Client: How does a binder grip a patch of loops where positive charges, greasy side chains and exposed backbone sit side by side? That is the problem at this site on a DUF3067 domain-containing protein from Cyanobacteriota.

The target is: MTGKELHQLLLDRWGYSYGLQLRRTQGKIFLQIMWKYLEQASFPMDEGEYFSHLDEVASYLVALGAAEAIAQTIRETREKPRLGKAVSIPIELGARASEWFPD

The starting design, an 88-residue minibinder, is: SPSFPELLLDFLRESGNESARRLYDYFIENGFDPEKYESDEDAFYDFLERAYEFIYKRDPSFAQFLVSLLKVYNEEPDLVEEFLDNFQ

Predicted complex (target, then binder):
């Protein structure tokens, strides 16, 4: 999975270049898909920064072994990113991955 | 008892804040419809997202307040409704 492929998933599913963020909360990792998108005046990144960020997120998803599960969740979810209400997708970590993230 | 869209509209009218009044005027001029939004959540968020862009251009701090209010509402709706109701 590349940043371009991740971008295409967002476009295919919702038609917008949404902002993405990896978040860690209570020892769990989530991919958050936020309601602001590249084409809005309020979006905090320019185009170059946005695609560099997507490449970084995609590389983390690959390293975590989560890229295909995330792609499938994006295709199947009935949720859409909304104001104050991100789409949050939990990333399932295997038993050996939990050794890297102690409580 | 009033719905969250009704409470929000009343808050914007009564708060005494200049940006709240501008957003209230935007809501009225653009057909904010609390009764519709009780059964059509997508229409509510579609409206709020357009209203956000309007107020962001005028007062980004107040736009951020709106985002924060909705975040808290999604997690603790009773708390937010009690907060807004106290401006009545």
């Amino acid at each position: 999975m590349t940043g371009k492929e991740l971008h295409q998933l967002l476009l295919d599913r919702w038609g917008y270049s949404y902002g993405l963020q990896l978040r860690r909360t209570q020892g769990k990792i989530f991919l958050q898909i936020m309601w602001k998108y590249l084409e809005q005046a309020s979006f905090p990144m320019d185009e170059g920064e946005y695609f560099s960020h997507l490449d970084e997120v995609a590389s983390y998803l690959v390293a975590l072994g989560a890229a295909e599960a995330i792609a499938q969740t994006i295709r199947e979810t009935r949720e859409k990113p909304r104001l104050g209400k991100a789409v949050s997708i939990p990333i399932e970590l295997g038993a050996r991955a939990s050794e890297w993230f102690p409580d | 008892s009033p719905s969250f869209p009704e409470l929000l509209l009343d808050f914007l009218r009564e708060s005494g804040n200049e940006s709240a009044r501008r957003l209230y005027d935007y809501f009225i001029e653009n057909g904010f419809d609390p009764e519709k939004y009780e059964s059509d959540e997508d229409a509510f968020y579609d409206f709020l997202e357009r209203a956000y862009e309007f107020i962001y251009k005028r007062d980004p701090s107040f736009a951020q307040f709106l985002v924060s209010l909705l975040k808290v509402y999604n997690e603790e709706p009773d708390l937010v409704e009690e907060f807004l109701d106290n401006f009545q």

Consultant: Every structure and binding effect here is a prediction from evaluating modelled interfaces, not a measurement. Binder helix 4 offers D42, D46 and E49 to target R82, while the binder's Y52, E53 and Y56 meet the target stretch from W35 to S42. Helix 5 lies along target L83, G84 and K85. Each trial starts from the best design so far, the baseline.

Client: What does the mutation E49H do?

Consultant: Predicted affinity falls sharply. The binder's E49 forms a salt bridge with target R82, hydrogen-bonds to the backbone of L83, and rests against both residues and W35. With histidine, no reliable binding arrangement emerges, probably because a mostly neutral ring cannot replace a carboxylate serving two partners.

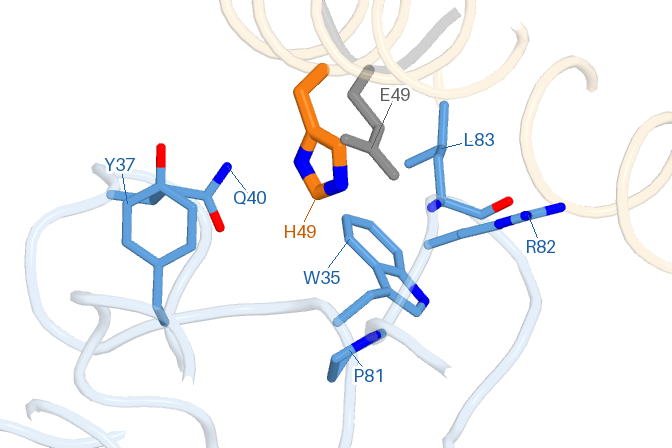
E49H near target W35, R82 and L83, with the old side chain gray, the new one orange and target residues blue. The close-ups each come from a single predicted structure, whose polar contacts are dashed; the text counts only contacts that most of the models share.

Client: What about E53L/L70G/K71R/N74D?

Consultant: Predicted binding is about the same, so the baseline stays. Binder position 53 loses its hydrogen bonds to target Q40 and S42 but still touches Q40. On helix 5, G70 and R71 only graze the target, and D74 keeps contact with target K85 but loses the bond to the G84 backbone. Binder Y52 also stops packing against target K36. The contacts don't explain why these losses cost so little.

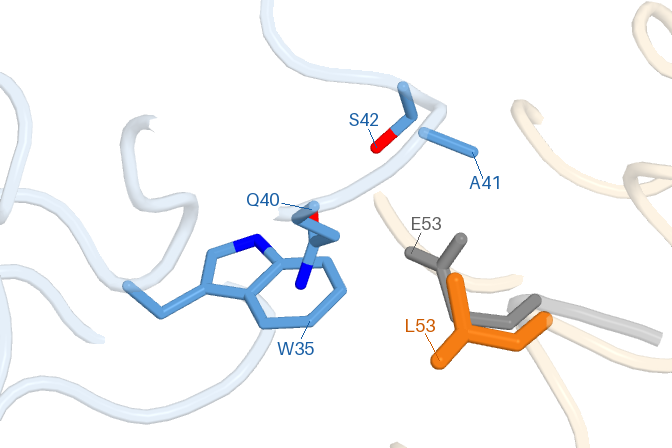
E53L beside target Q40 and S42.

Client: And D46Q/E49I?

Consultant: The modelled interaction gets much weaker. Both mutations remove helix 4 acids that pair with target R82, and the binder can no longer be placed with confidence. Lost charge pairing is a likely cause, though the two effects can't be separated.

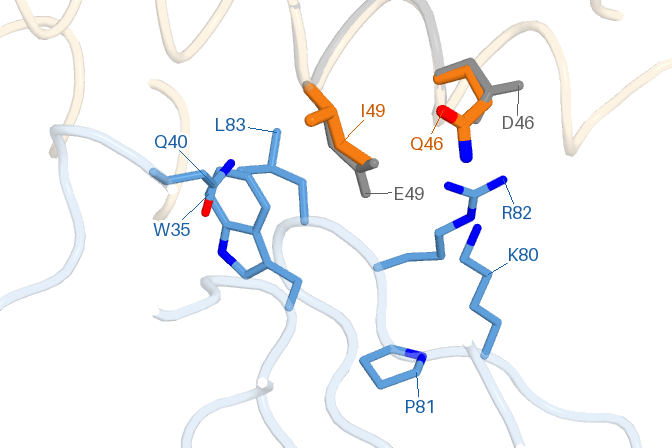
D46Q/E49I laid onto the earlier design's pose, near target R82 and L83.

Client: How does E49D/L70E fare?

Consultant: It ranks far lower, with no dependable docking. Aspartate keeps the charge at binder position 49 but may be too short to reach both target R82 and the L83 backbone. L70E puts a charge where leucine met the greasy side chain of target L83. Either could be responsible.

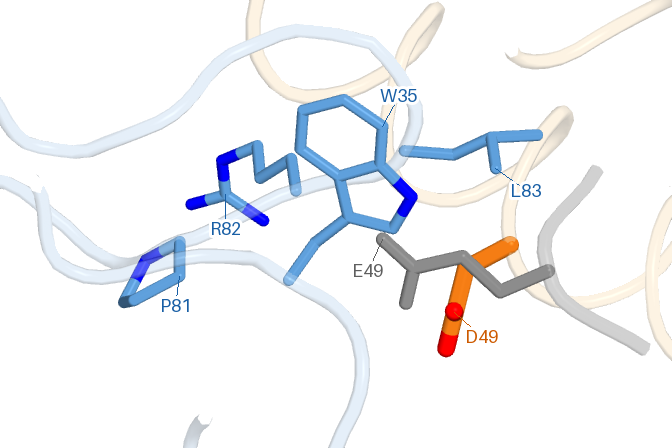
E49D near target W35, R82 and L83.

Client: What happens with D42E/Y45M/Y52E/K71H?

Consultant: The modelled interface deteriorates badly, leaving the new contacts uncertain. In the baseline, binder D42 and Y45 engage target R82, K71 touches target G84, and Y52 lies against target W35, K36 and L83. Swapping that broad ring for an acid looks costly, but this trial doesn't isolate it.

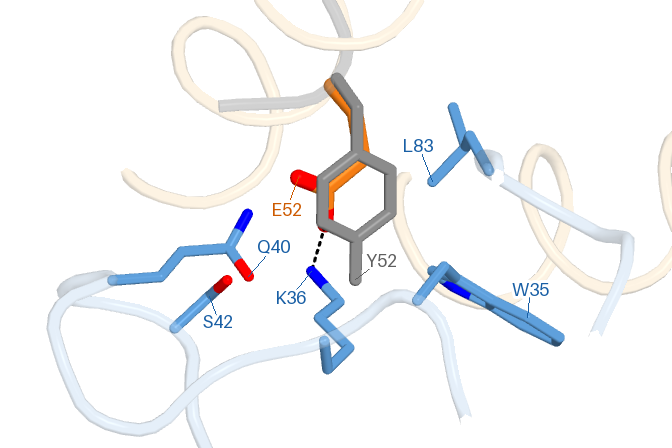
Y52E among target W35, K36 and L83.

Client: And with D42F/L48I/E49L/L66Y?

Consultant: Predicted binding is much weaker, and it is unclear where the binder sits. Greasy side chains replace binder D42 and E49, two of the acids that pair with target R82, and leucine cannot make glutamate's hydrogen bond to the target L83 backbone. The other two mutations alter binder L48, which skims target L83, and binder L66, which rests against it. Losing the acids is a likely cause, but the four effects can't be told apart.

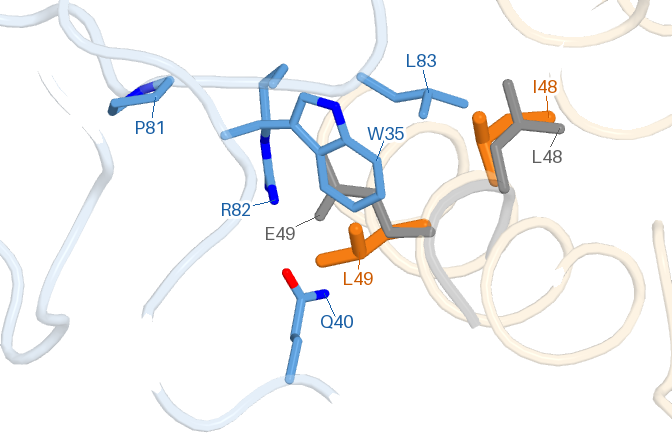
L48I/E49L laid onto the earlier design's pose, near target W35, R82 and L83.

Client: What does V67S do?

Consultant: Predicted affinity rises greatly, and this becomes the baseline. The helix 5 valine sits against target L83, whereas serine only brushes L83 and G84. Binder E49 stops packing against target R82 while keeping the salt bridge, and binder K71 comes near the similarly charged target R23. None of this obviously explains the gain. Perhaps a smaller, polar side chain lets the loop settle more comfortably.

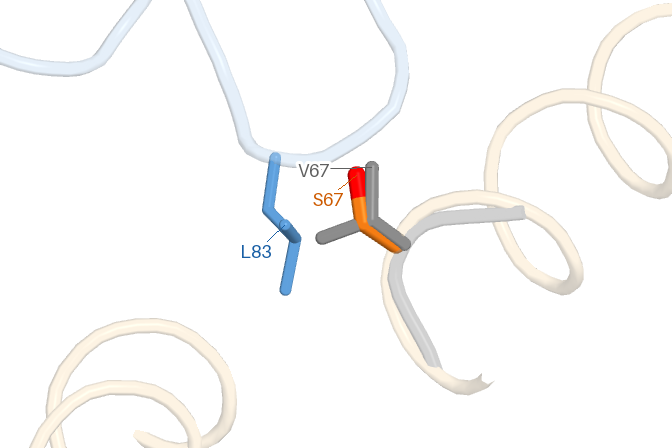
V67S beside target L83.

Client: And E53M/L70F?

Consultant: Predicted binding is weaker. Binder M53 still touches target Q40 but gives up the hydrogen bond to S42. F70 meets target L83 as leucine does, and binder E49 regains its packing against target R82. The lost bond or the bulkier ring may matter, although the earlier combination containing E53L sheds that bond without a net penalty.

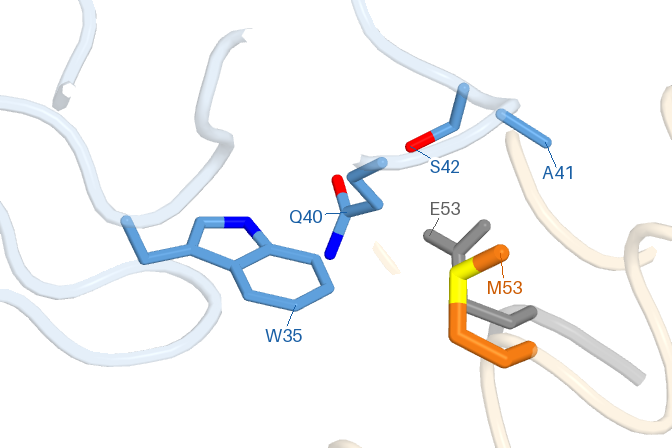
E53M near target Q40 and S42.

Client: How about Y45H/S67F/L70F/K71A?

Consultant: That design ranks much lower and has no trustworthy placement. It alters binder Y45, which lies against target R82, trims K71 beside target G84, and introduces two large rings near target L83. Crowding is plausible, but no single mutation can be blamed.

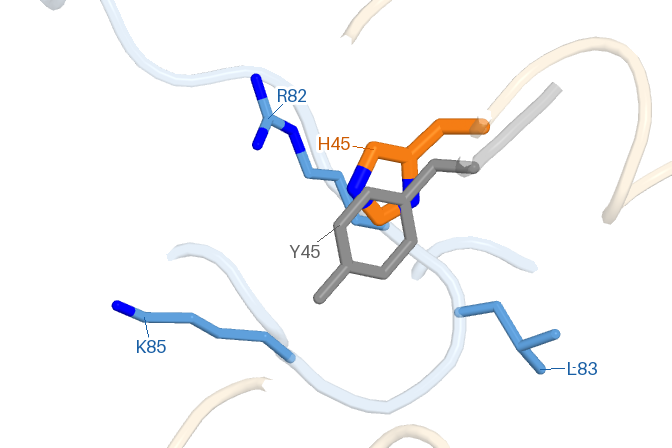
Y45H near target R82, L83 and K85.

Client: What about Y56H alone?

Consultant: Predicted affinity is essentially unchanged, and the mutation isn't kept. Either ring at this helix 4 position rests against target S42, suggesting that the contact doesn't require tyrosine.

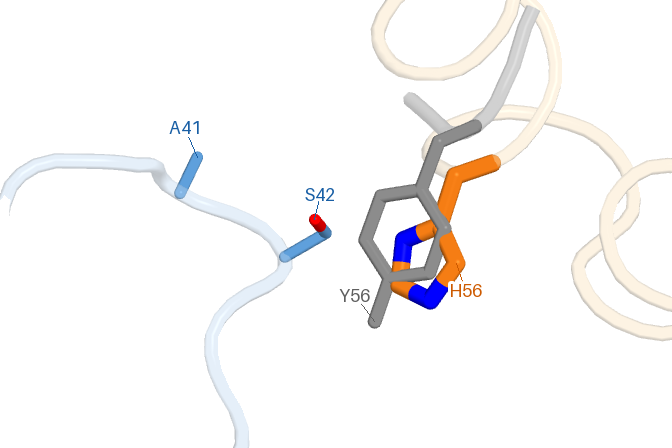
Y56H beside target A41 and S42.

Client: And K71L?

Consultant: It ranks about level, so the baseline holds. Leucine removes the binder's positive charge near target R23 but makes only glancing contact with target G84, where lysine sits more snugly. The effects may cancel, or both may be small.

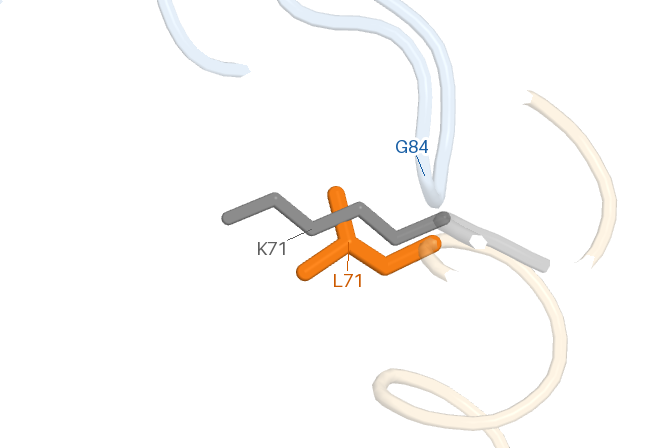
K71L beside target G84.

Client: What comes of Y45W/E53L/Y56W/L70V?

Consultant: Predicted binding is far weaker, with no convincing bound arrangement. The binder gains bulky tryptophans at positions facing target R82 and S42, loses E53's hydrogen bond to S42, and has a shorter side chain facing target L83. The larger rings may not fit, but their share is unknown.

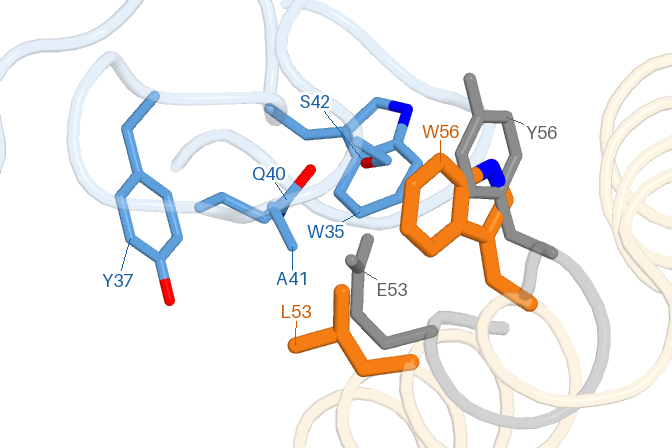
E53L/Y56W near target Q40, A41 and S42.

Client: What does Y52L do by itself?

Consultant: The modelled interface deteriorates severely, and the binder's position becomes uncertain. Tyrosine spans target W35, K36 and L83 and hydrogen-bonds to K36. Leucine has neither the flat ring nor the hydroxyl, so being hydrophobic seems insufficient here.

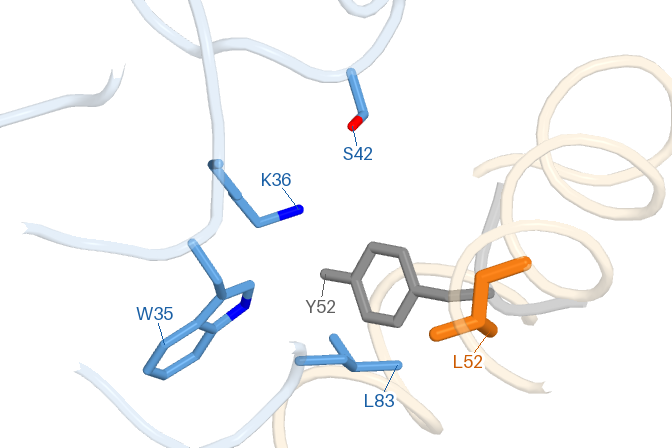
Y52L among target W35, K36 and L83.

Client: And D46L?

Consultant: Predicted affinity falls. Binder D46 pairs with target R82, while leucine finds no lasting partner. The binder's D42 and E49 also lose their salt bridges to R82. New links, from binder E41 to R82 and from binder E53 to the target A41 backbone, apparently don't compensate. D46 may help hold the arginine where the neighbouring acids can reach it.

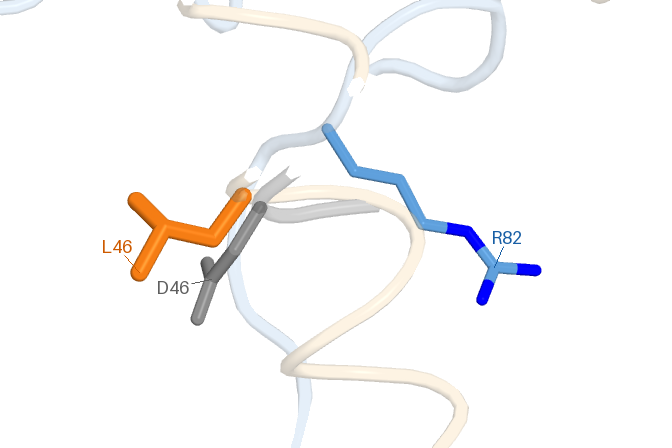
D46L beside target R82.

Client: How does L48M/L70M do?

Consultant: The modelled interaction gets stronger, and both mutations join V67S in the baseline. The contacts look much as before and offer no explanation: binder position 48 on helix 4 skims target L83, and position 70 on helix 5 rests against it. Flexible methionines may mould around that leucine better, though neither can be credited alone.

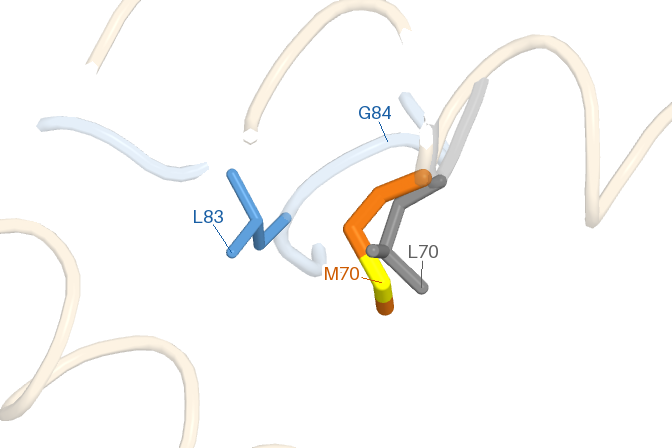
L70M beside target L83 and G84.

Client: What about Y45F/Y56H/K71L/E81Q?

Consultant: The modelled interface improves, and all four are carried forward. Binder F45 keeps the contact with target R82, and H56 keeps target S42 but not A41. L71 settles against target G84 and removes the like charge near R23. Position 81, on binder helix 6, makes no steady contact before or after, while binder E53 gains a hydrogen bond to target Q40. Y56H and K71L are each neutral on the earlier baseline, so the gain may come from the other mutations or from the combination.

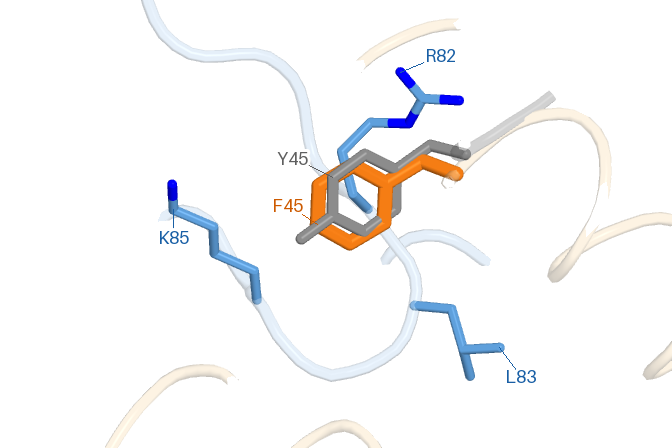
Y45F near target R82, L83 and K85.

Client: Which design is best overall?

Consultant: The one carrying Y45F/L48M/Y56H/V67S/L70M/K71L/E81Q. It ranks far higher than the start, and its interface is predicted with confidence.

Its sequence is: SPSFPELLLDFLRESGNESARRLYDYFIENGFDPEKYESDEDAFFDFMERAYEFIHKRDPSFAQFLSSLMLVYNEEPDLVQEFLDNFQ

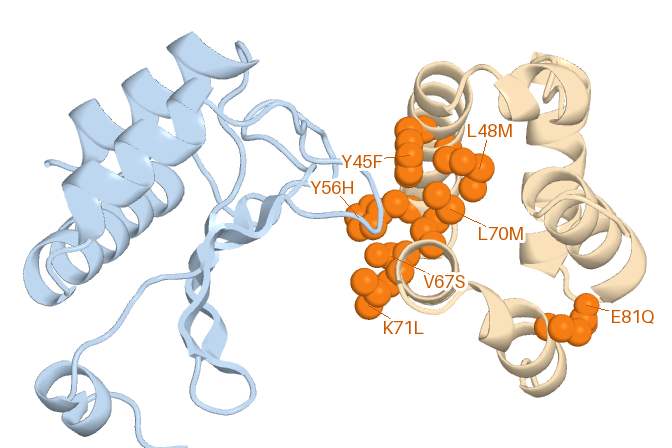
The whole final complex, with the target pale blue, the binder pale orange and side chains that differ from the start as orange spheres.

Client: So what does this target want from a binder?

Consultant: The predictions favor an acidic cluster, binder D42, D46 and E49, around target R82, with E49 also reaching the L83 backbone. They favor tyrosine at binder position 52, spanning target W35, K36 and L83. Around target L83, they prefer a small serine at binder position 67 and, taken together, methionines at 48 and 70.

The edges appear more tolerant. Binder E53 supplies hydrogen bonds to target Q40 and S42, while position 45 accepts tyrosine or phenylalanine, 56 tyrosine or histidine, and 71 lysine or leucine.

The predictions argue against replacing binder E49, since every design that does so ranks far lower, and against leucine at 46 or 52. Large rings at 67 and 70, or an acid at 70, also look unfavorable, though that evidence comes only from combined mutations.